Side-chain changes in a nanobody against an Aspergillus protein

The target is an N-acetyltransferase domain-containing protein from Aspergillus, possibly a single domain of it: MGFEIKPAAPGDGAELADVFLESFSDEFNQKLWPRTPDVRSFWAEKFNASIEQRGATSFIVKIEALNSESQPVIAAFAKWKLYSGDARPEEQETKDMTAWPESCDADLCDRFFGRLEKERVNAMGNRPHYYLDMLGTRPEFNGRGLASKLLQWGLSRADEKKVMTFLVSTPQGKRLYERYGFETLAENEAVPGYSMASMVRPAPV

The starting nanobody, numbered sequentially along its chain, was: QVQLQESGGGLVQAGGSLRLSCAASGSDFTFNSMGWYRQAPGKQREFVAISIGGNIIDAGSVKGRFTISRDNAKNTVYLQMNSLEPEDTAVYYCNVFENRKRYWGQGTQVTVSA

Predicted structure:
């Protein structure tokens, strides 16, 4: 059974939101993203906006498969960003984040994403690198190598450009990234009992 | 089984320099990464500089002032610290990572006086 990687298409945002919310379903992620219509709509809009802003620097790729009801679905996806070392990549990524959904704890969301960005900037600075922003697999498709394929998609591109790769891993993802040459720079608890790891993969010399 | 021996810490005036070194022993393998972390009083341990796979990563707070280097034949990593500031005062820890295990030194105190 072959799984083909494709670019996310216009209109995929709602289904990508479903995959995201299903993939990140532990207790912390349910606290961060309440399972409400406004959270789903928020992520659908963010994914659609990312797909429409695609260029050389932001990439959403997907793997489609048939579910248990023989319906084609997005089984897994990854969101990759390329920071090219141009002056002020932060300016191209405006802080025009829409307001958090009303059902969210805005302070928690601000602290969480603020920490992610701070960790990336501290480790990478303005050094060129690929960033794995998201990697999600619907639970029913776990164990079939989909996450590995989507990871390798970005890593092969990092190798071609001879740049490093950075990510912040959930506890569940850390072992996968270690298999692909990532090493932990730091671990920080997002909340008590939920440790996330900033990880880096070296560029080929 | 891996043992890390740090040296080179001490007291220095602001604007001064120090060179830290750390030798790794107790195993036959060459470490993929070697680096330095620090912990100031009342703060969490933080990444300073790491050499990994022929690549060097410096934390933003020390960029341009600290230089990491390594001698793979001796399994030794160095940290040249220039233009030291009182905010650089901390215990500096040598670190190596290999085979999914992280090994830490005992730390060496660096104190920068105004």
């Amino acid at each position: 059974m072959g799984f083909e990687i494709k670019p996310a298409a216009p209109g995929d945002g709602a289904e990508l939101a479903d995959v995201f919310l299903e993939s990140f379903s532990d207790e912390f992620n349910q606290k961060l993203w309440p399972r409400t219509p406004d959270v789903r709509s928020f992520w659908a809009e963010k994914f659609n906006a990312s797909i429409e802003q695609r260029g050389a620097t932001s990439f959403i790729v997907k793997i489609e498969a048939l579910n248990s009801e023989s319906q084609p679905v997005i089984a897994a996806f990854a969101k990759w960003k390329l920071y090219s070392g141009d002056a002020r990549p932060e300016e191209q990524e405006t802080k025009d984040m829409t307001a958090w959904p009303e059902s969210c704890d805005a302070d928690l969301c601000d602290r969480f994403f603020g920490r992610l960005e701070k960790e990336r900037v501290n480790a990478m600075g303005n050094r060129p690198h690929y960033y794995l922003d998201m990697l999600g697999t619907r639970p029913e498709f776990n164990g079939r190598g989909l996450a590995s394929k989507l990871l390798q998609w970005g890593l092969s591109r990092a190798d071609e450009k001879k740049v490093m790769t950075f990510l912040v891993s959930t506890p569940q993802g850390k072992r996968l990234y270690e298999r692909y040459g990532f090493e932990t720079l730091a671990e920080n608890e997002a909340v008590p009992g939920y440790s996330m790891a900033s990880m880096v993969r070296p560029a080929p010399v | 089984q891996v043992q890390l021996q740090e040296s080179g810490g001490g007291l220095v005036q602001a604007g001064g320099s120090l060179r830290l070194s750390c030798a790794a022993s107790g195993s036959d393998f060459t470490f993929n990464s070697m680096g330095w972390y620090r912990q100031a009083p009342g703060k969490q341990r933080e990444f300073v500089a790491i050499s990994i796979g022929g690549n060097i990563i410096d934390a933003g707070s020390v960029k341009g002032r600290f230089t990491i280097s390594r001698d793979n034949a001796k399994n030794t990593v160095y940290l040249q610290m220039n233009s030291l500031e009182p905010e650089d005062t901390a215990v500096y820890y040598c670190n190596v990572f290999e085979n999914r295990k992280r090994y830490w030194g005992q730390g060496t105190q660096v104190t920068v006086s105004a």

All structures and effects described here are model-based predictions, with no experimental measurement behind them.

Asn55Ile, in CDR2, was predicted to be severely damaging. Asn55 had rested against target Met164 and hydrogen-bonded to the backbone of target Ala203. Isoleucine's side chain cannot form that bond, which may be why the variant could not be docked reliably. The starting design remained the baseline.

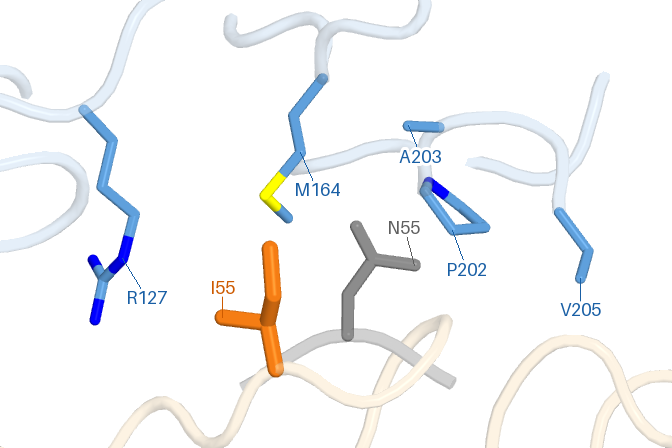
Asn55Ile near target Met164, Pro202 and Ala203, with the old side chain gray, the new one orange and target residues blue. Each close-up shows one of several predicted models, with close polar atoms joined by dashes; the discussion ignores those that don't recur across predictions.

Ile56Leu+Arg100Lys was expected to enhance affinity greatly and became the baseline. In CDR2, position 56 went from a backbone hydrogen bond with target Arg127 to only grazing it, while CDR3 position 100 had no stable contact in either form. The nanobody's Ile57 left target Ala123, but its Asp58 gained a salt bridge to target Arg127 and its Ser61 a backbone hydrogen bond to target Asn122. The benefit was therefore probably indirect.

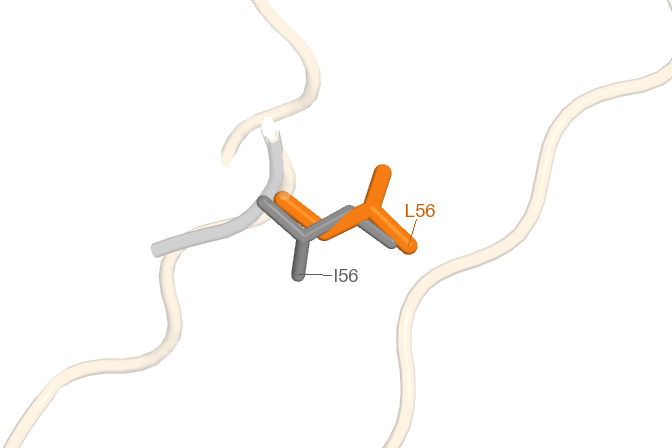
Ile56Leu, with no target residue near enough to be drawn.

Gly53Ala+Ile57Leu+Asp58Glu, all in CDR2, was predicted to be tolerated, without benefit, and was not kept. Ala53 reached target Pro202, Leu57 shifted from target Met164 and Val200 toward Arg127, and the Leu56 backbone bonded to that arginine. Glu58 lost the salt bridge, so gains and losses may have cancelled.

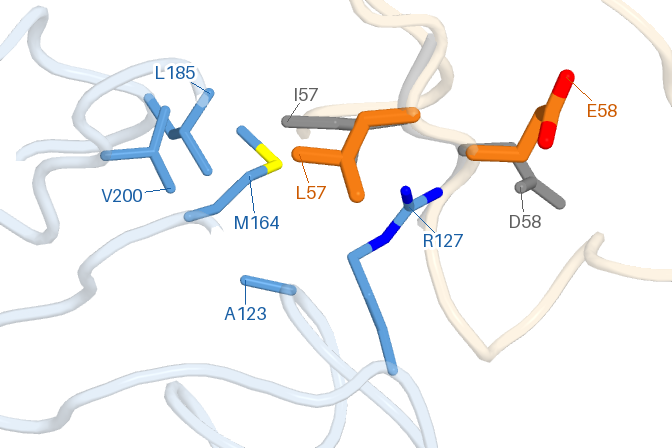
Ile57Leu and Asp58Glu among target Arg127, Met164 and Val200.

Gly53Trp made the nanobody far less likely to bind, by the model. Glycine had lain lightly against target Pro202, Ala203 and Val205, whereas the variant had no dependable binding mode. The large, rigid indole may not have fitted there.

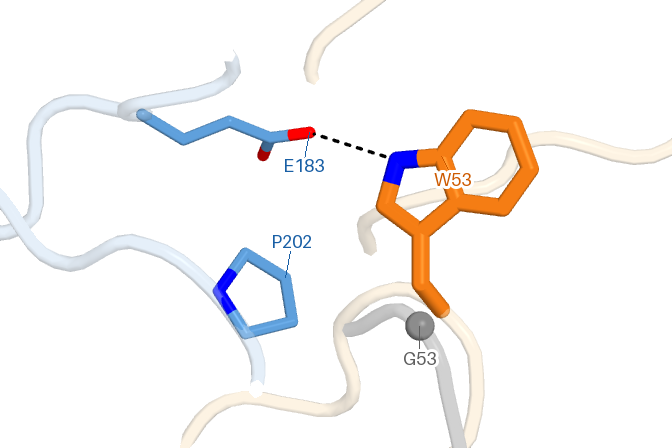
Gly53Trp beside target Glu183 and Pro202.

Asn55Asp+Leu56Phe was computed to be unfavorable. Asp55 retained the contacts with target Met164 and Ala203 but lost Pro202. Phe56 made a backbone hydrogen bond to target Arg127, while the Asp58 salt bridge disappeared. Placing a charge beside nonpolar residues may have been costly, though neither change was isolated.

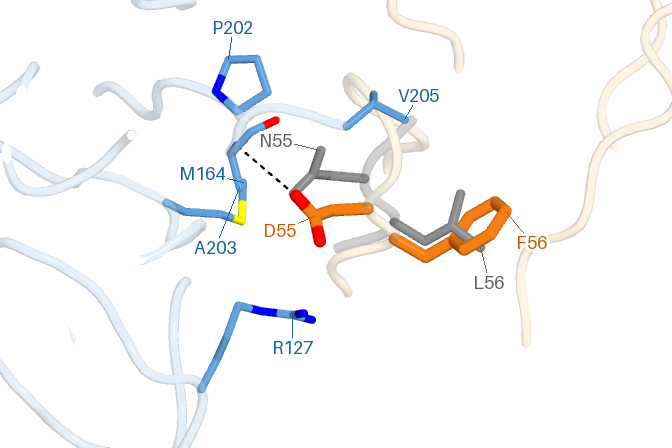
Asn55Asp and Leu56Phe near target Arg127, Met164 and Pro202.

Ile57Pro brought a large predicted loss. Isoleucine had covered target Met164 and Val200, and with proline the model found no convincing complex. Proline has less reach and constrains the backbone, either of which could have disrupted this hydrophobic contact.

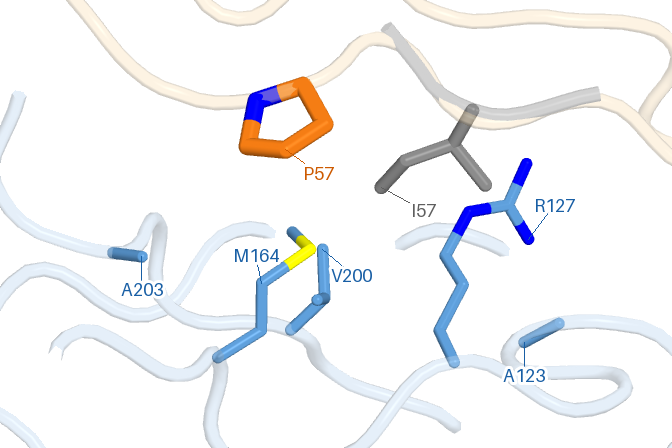
Ile57Pro, overlaid on the earlier design's pose, near target Met164 and Val200.

Ile57Leu on its own was predicted to be advantageous and was carried forward. Leucine preserved the packing with target Met164 and Val200 and extended it to Arg127. The Leu56 backbone also bonded to that arginine, although the Asp58 salt bridge was lost. Branching farther from the backbone apparently suited this patch.

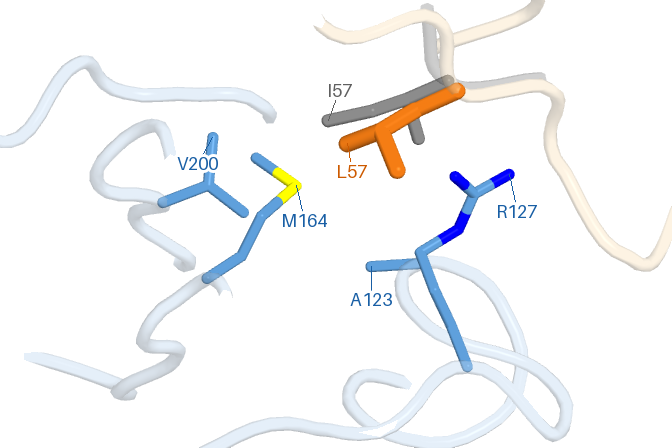
Ile57Leu against target Arg127, Met164 and Val200.

Lys100Arg, restoring the original CDR3 residue, was expected to leave affinity essentially unchanged, and lysine stayed. Lysine had no lasting partner, and arginine only brushed target Arg179. This suggested that Ile56Leu had supplied most of the earlier gain from that pair.

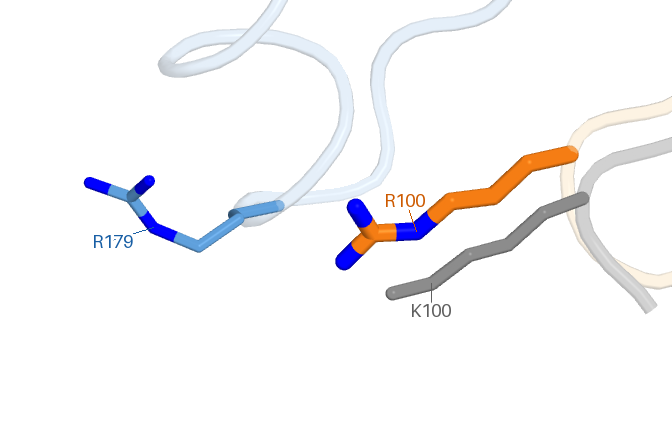
Lys100Arg near target Arg179.

Asn32Lys+Ala59Tyr was computed to be highly unfavorable. In CDR1, Lys32 gave up asparagine's hydrogen bond to target Glu183. In CDR2, Tyr59 packed against and hydrogen-bonded to target Asn122, which alanine had hardly reached, and Leu57 gained contact with target Leu185. However, framework Gly60 and Ser61 lost backbone hydrogen bonds to target Asn122, so the new contacts may have displaced more valuable ones.

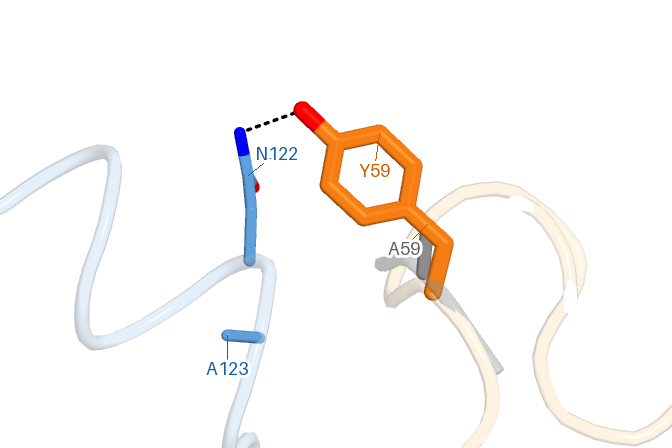
Ala59Tyr beside target Asn122 and Ala123.

Asn32Arg+Asn55Met was expected to reduce affinity. Despite its complementary charge, Arg32 did not replace asparagine's bond to target Glu183. Met55 lay against target Met164 and Ala203 but lacked the hydrogen bond and the Pro202 contact, and the nanobody's Ile50 came away from target Leu185. Either lost polar contact could have contributed.

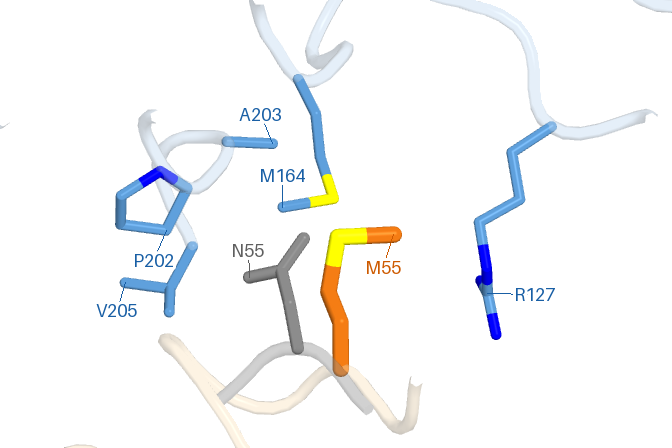
Asn55Met near target Met164, Pro202 and Ala203.

Phe29Asp+Phe97Asn+Arg102Lys yielded a predicted gain and became the baseline. CDR1 position 29 had no stable target contact before or after. In CDR3, Asn97 kept phenylalanine's packing against target Glu183 and added a hydrogen bond. Lys102 formed a salt bridge to the same glutamate, replacing arginine's bond to the backbone of target Thr184. The Asp58 salt bridge also returned. Polar partners plausibly suited the carboxylate better than an aromatic ring, but no single change could be credited.

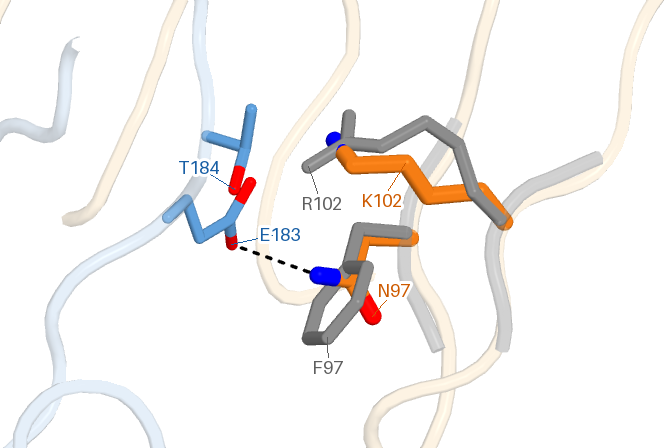
Phe97Asn and Arg102Lys at target Glu183 and Thr184.

Thr30Asn+Asp58Glu was computed to be neutral and was set aside. CDR1 position 30 did not engage the target with either residue. Glu58 traded the salt bridge with target Arg127 for glancing contact with Asn122 and Ala123, and Leu57 left target Val200. The lost contacts did not explain the unchanged prediction.

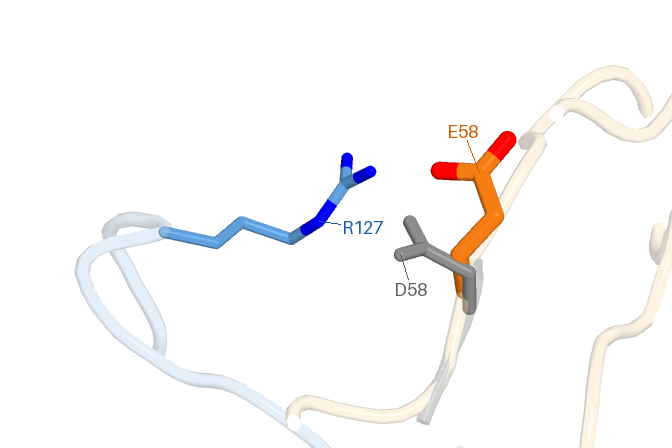
Asp58Glu near target Arg127.

Ser33Lys+Asn55Tyr+Leu56Tyr was expected to reduce affinity sharply. In CDR1, Lys33 bonded to the backbone of target Thr184 instead of to Glu183, as serine had. Tyr55 lost the hydrogen bond to target Ala203 and the Pro202 contact, while position 56 stayed peripheral. Asn97 no longer packed against target Glu183, and Lys102 lost its salt bridge and sat near the like-charged target Lys174. Disturbing both polar sites probably accounted for the decline.

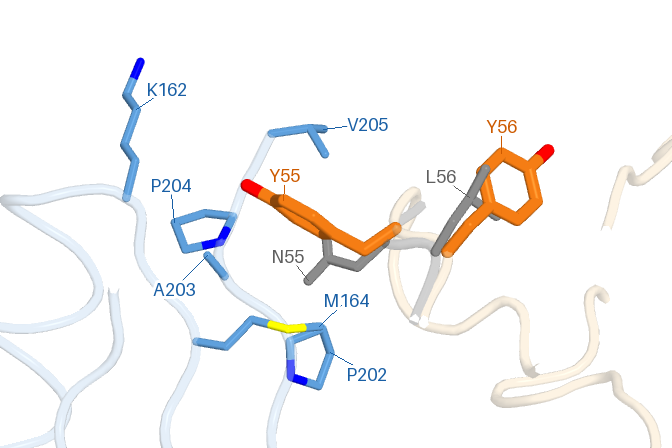
Asn55Tyr and Leu56Tyr near target Met164, Pro202 and Ala203.

Asp58Glu alone was predicted to be tolerated, with no advantage, so aspartate stayed. The longer side chain again abandoned target Arg127 and only skimmed Asn122. That salt bridge thus appeared dispensable, perhaps because water competes well for charges at a protein surface.

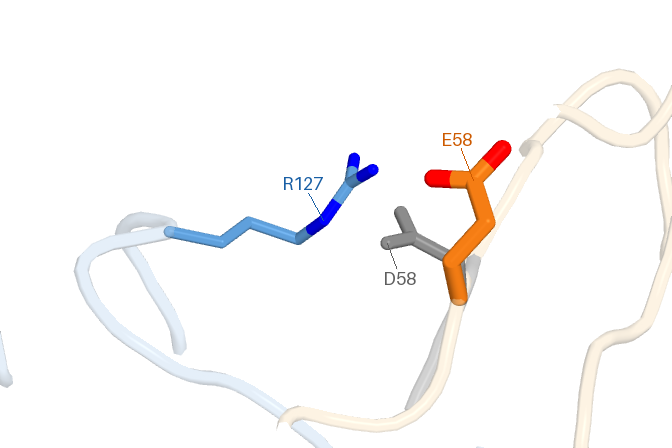
Asp58Glu alongside target Arg127.

Asn32His left the nanobody about as likely to bind, by the model, and was not adopted. In this baseline Asn32 made only marginal contact with target Glu183, and histidine was similarly loose against target Gly181, Glu183 and Pro202. There was apparently little to lose.

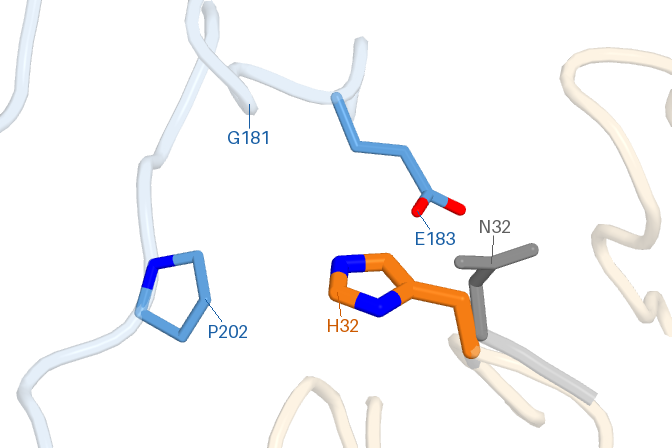
Asn32His near target Gly181, Glu183 and Pro202.

Asn55Tyr+Leu57Phe was predicted to be very damaging. Asn55 and Leu57 had together covered target Arg127, Met164, Val200, Pro202 and Ala203, but the variant could not be placed with any certainty. Neighboring aromatic rings may have crowded this surface, although the earlier losses at position 55 suggested that tyrosine alone might have been enough.

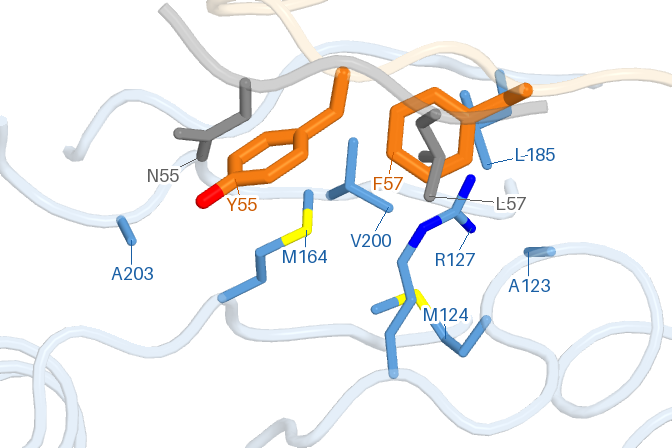
Asn55Tyr and Leu57Phe near target Arg127, Met164, Val200 and Ala203.

Gly53Lys+Asp58Glu gave neither a predicted gain nor a loss, and the baseline stood. Lys53 settled against target Pro202, which glycine had scarcely touched, while the salt bridges from positions 58 and 102 were lost. Position 53 could evidently accept a long side chain, perhaps because lysine can bend away as tryptophan cannot.

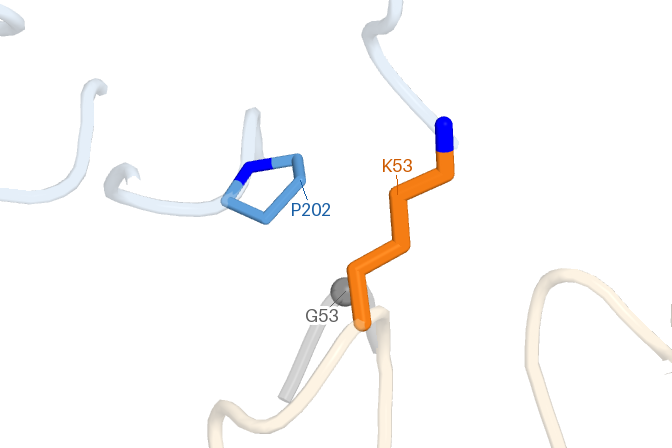
Gly53Lys beside target Pro202.

Ser33Asn+Gly53Tyr+Leu56Tyr was computed to be unfavorable. Asn33 preserved serine's hydrogen bond to target Glu183, Tyr53 leaned on target Pro202, and Tyr56 remained marginal to target Arg127. The Lys102 salt bridge was lost, but that had also happened in a neutral variant. Aromatic bulk was a possible cause, though the contacts did not settle it.

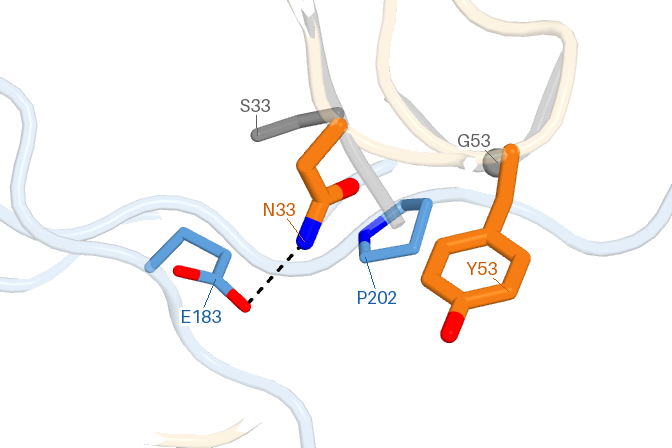
Ser33Asn and Gly53Tyr near target Glu183 and Pro202.

The best design carried Phe29Asp+Ile56Leu+Ile57Leu+Phe97Asn+Arg100Lys+Arg102Lys. It had a confidently modelled interface and was predicted to be far more likely to bind than the starting nanobody. Its sequence was: QVQLQESGGGLVQAGGSLRLSCAASGSDDTFNSMGWYRQAPGKQREFVAISIGGNLLDAGSVKGRFTISRDNAKNTVYLQMNSLEPEDTAVYYCNVNENKKKYWGQGTQVTVSA

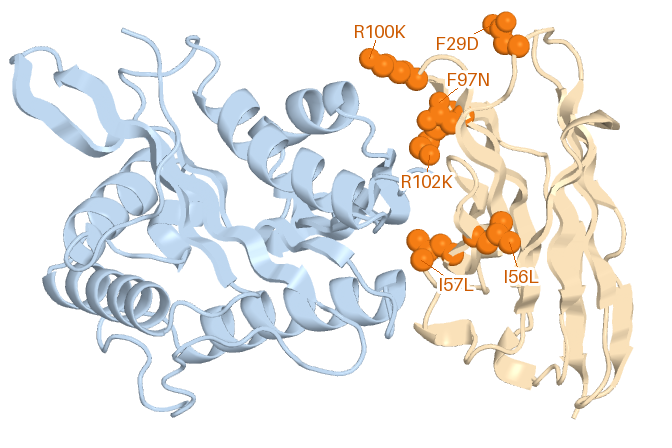
The final complex, with the target pale blue, the nanobody pale orange and the changed side chains as orange spheres.

For this target, the predictions favor a small, neutral hydrogen-bonding residue at nanobody position 55, where asparagine bonded to the backbone of target Ala203 and every variant replacing it fared worse. They favor leucine at 57 against target Arg127, Met164 and Val200, with leucine at 56 in an apparently indirect role. Target Glu183 was best served by polar or positive partners: Ser33, Asn97 and Lys102. Hydrophobic support came from the nanobody's Tyr37, Phe47 and Ile50 around target Leu185, and from Ile52 at target Pro202, though none of these was varied. The backbone bonds from Gly60 and Ser61 to target Asn122 appeared worth preserving, whereas the Asp58 salt bridge and the choice of basic residue at 100 mattered little.

The predictions argue against replacing Asn55, or placing tryptophan at 53 or proline at 57. Less certainly, because they were tried only in combination, they also disfavor other aromatic residues at 53, 56, 57 and 59, and long basic side chains at 32 and 33.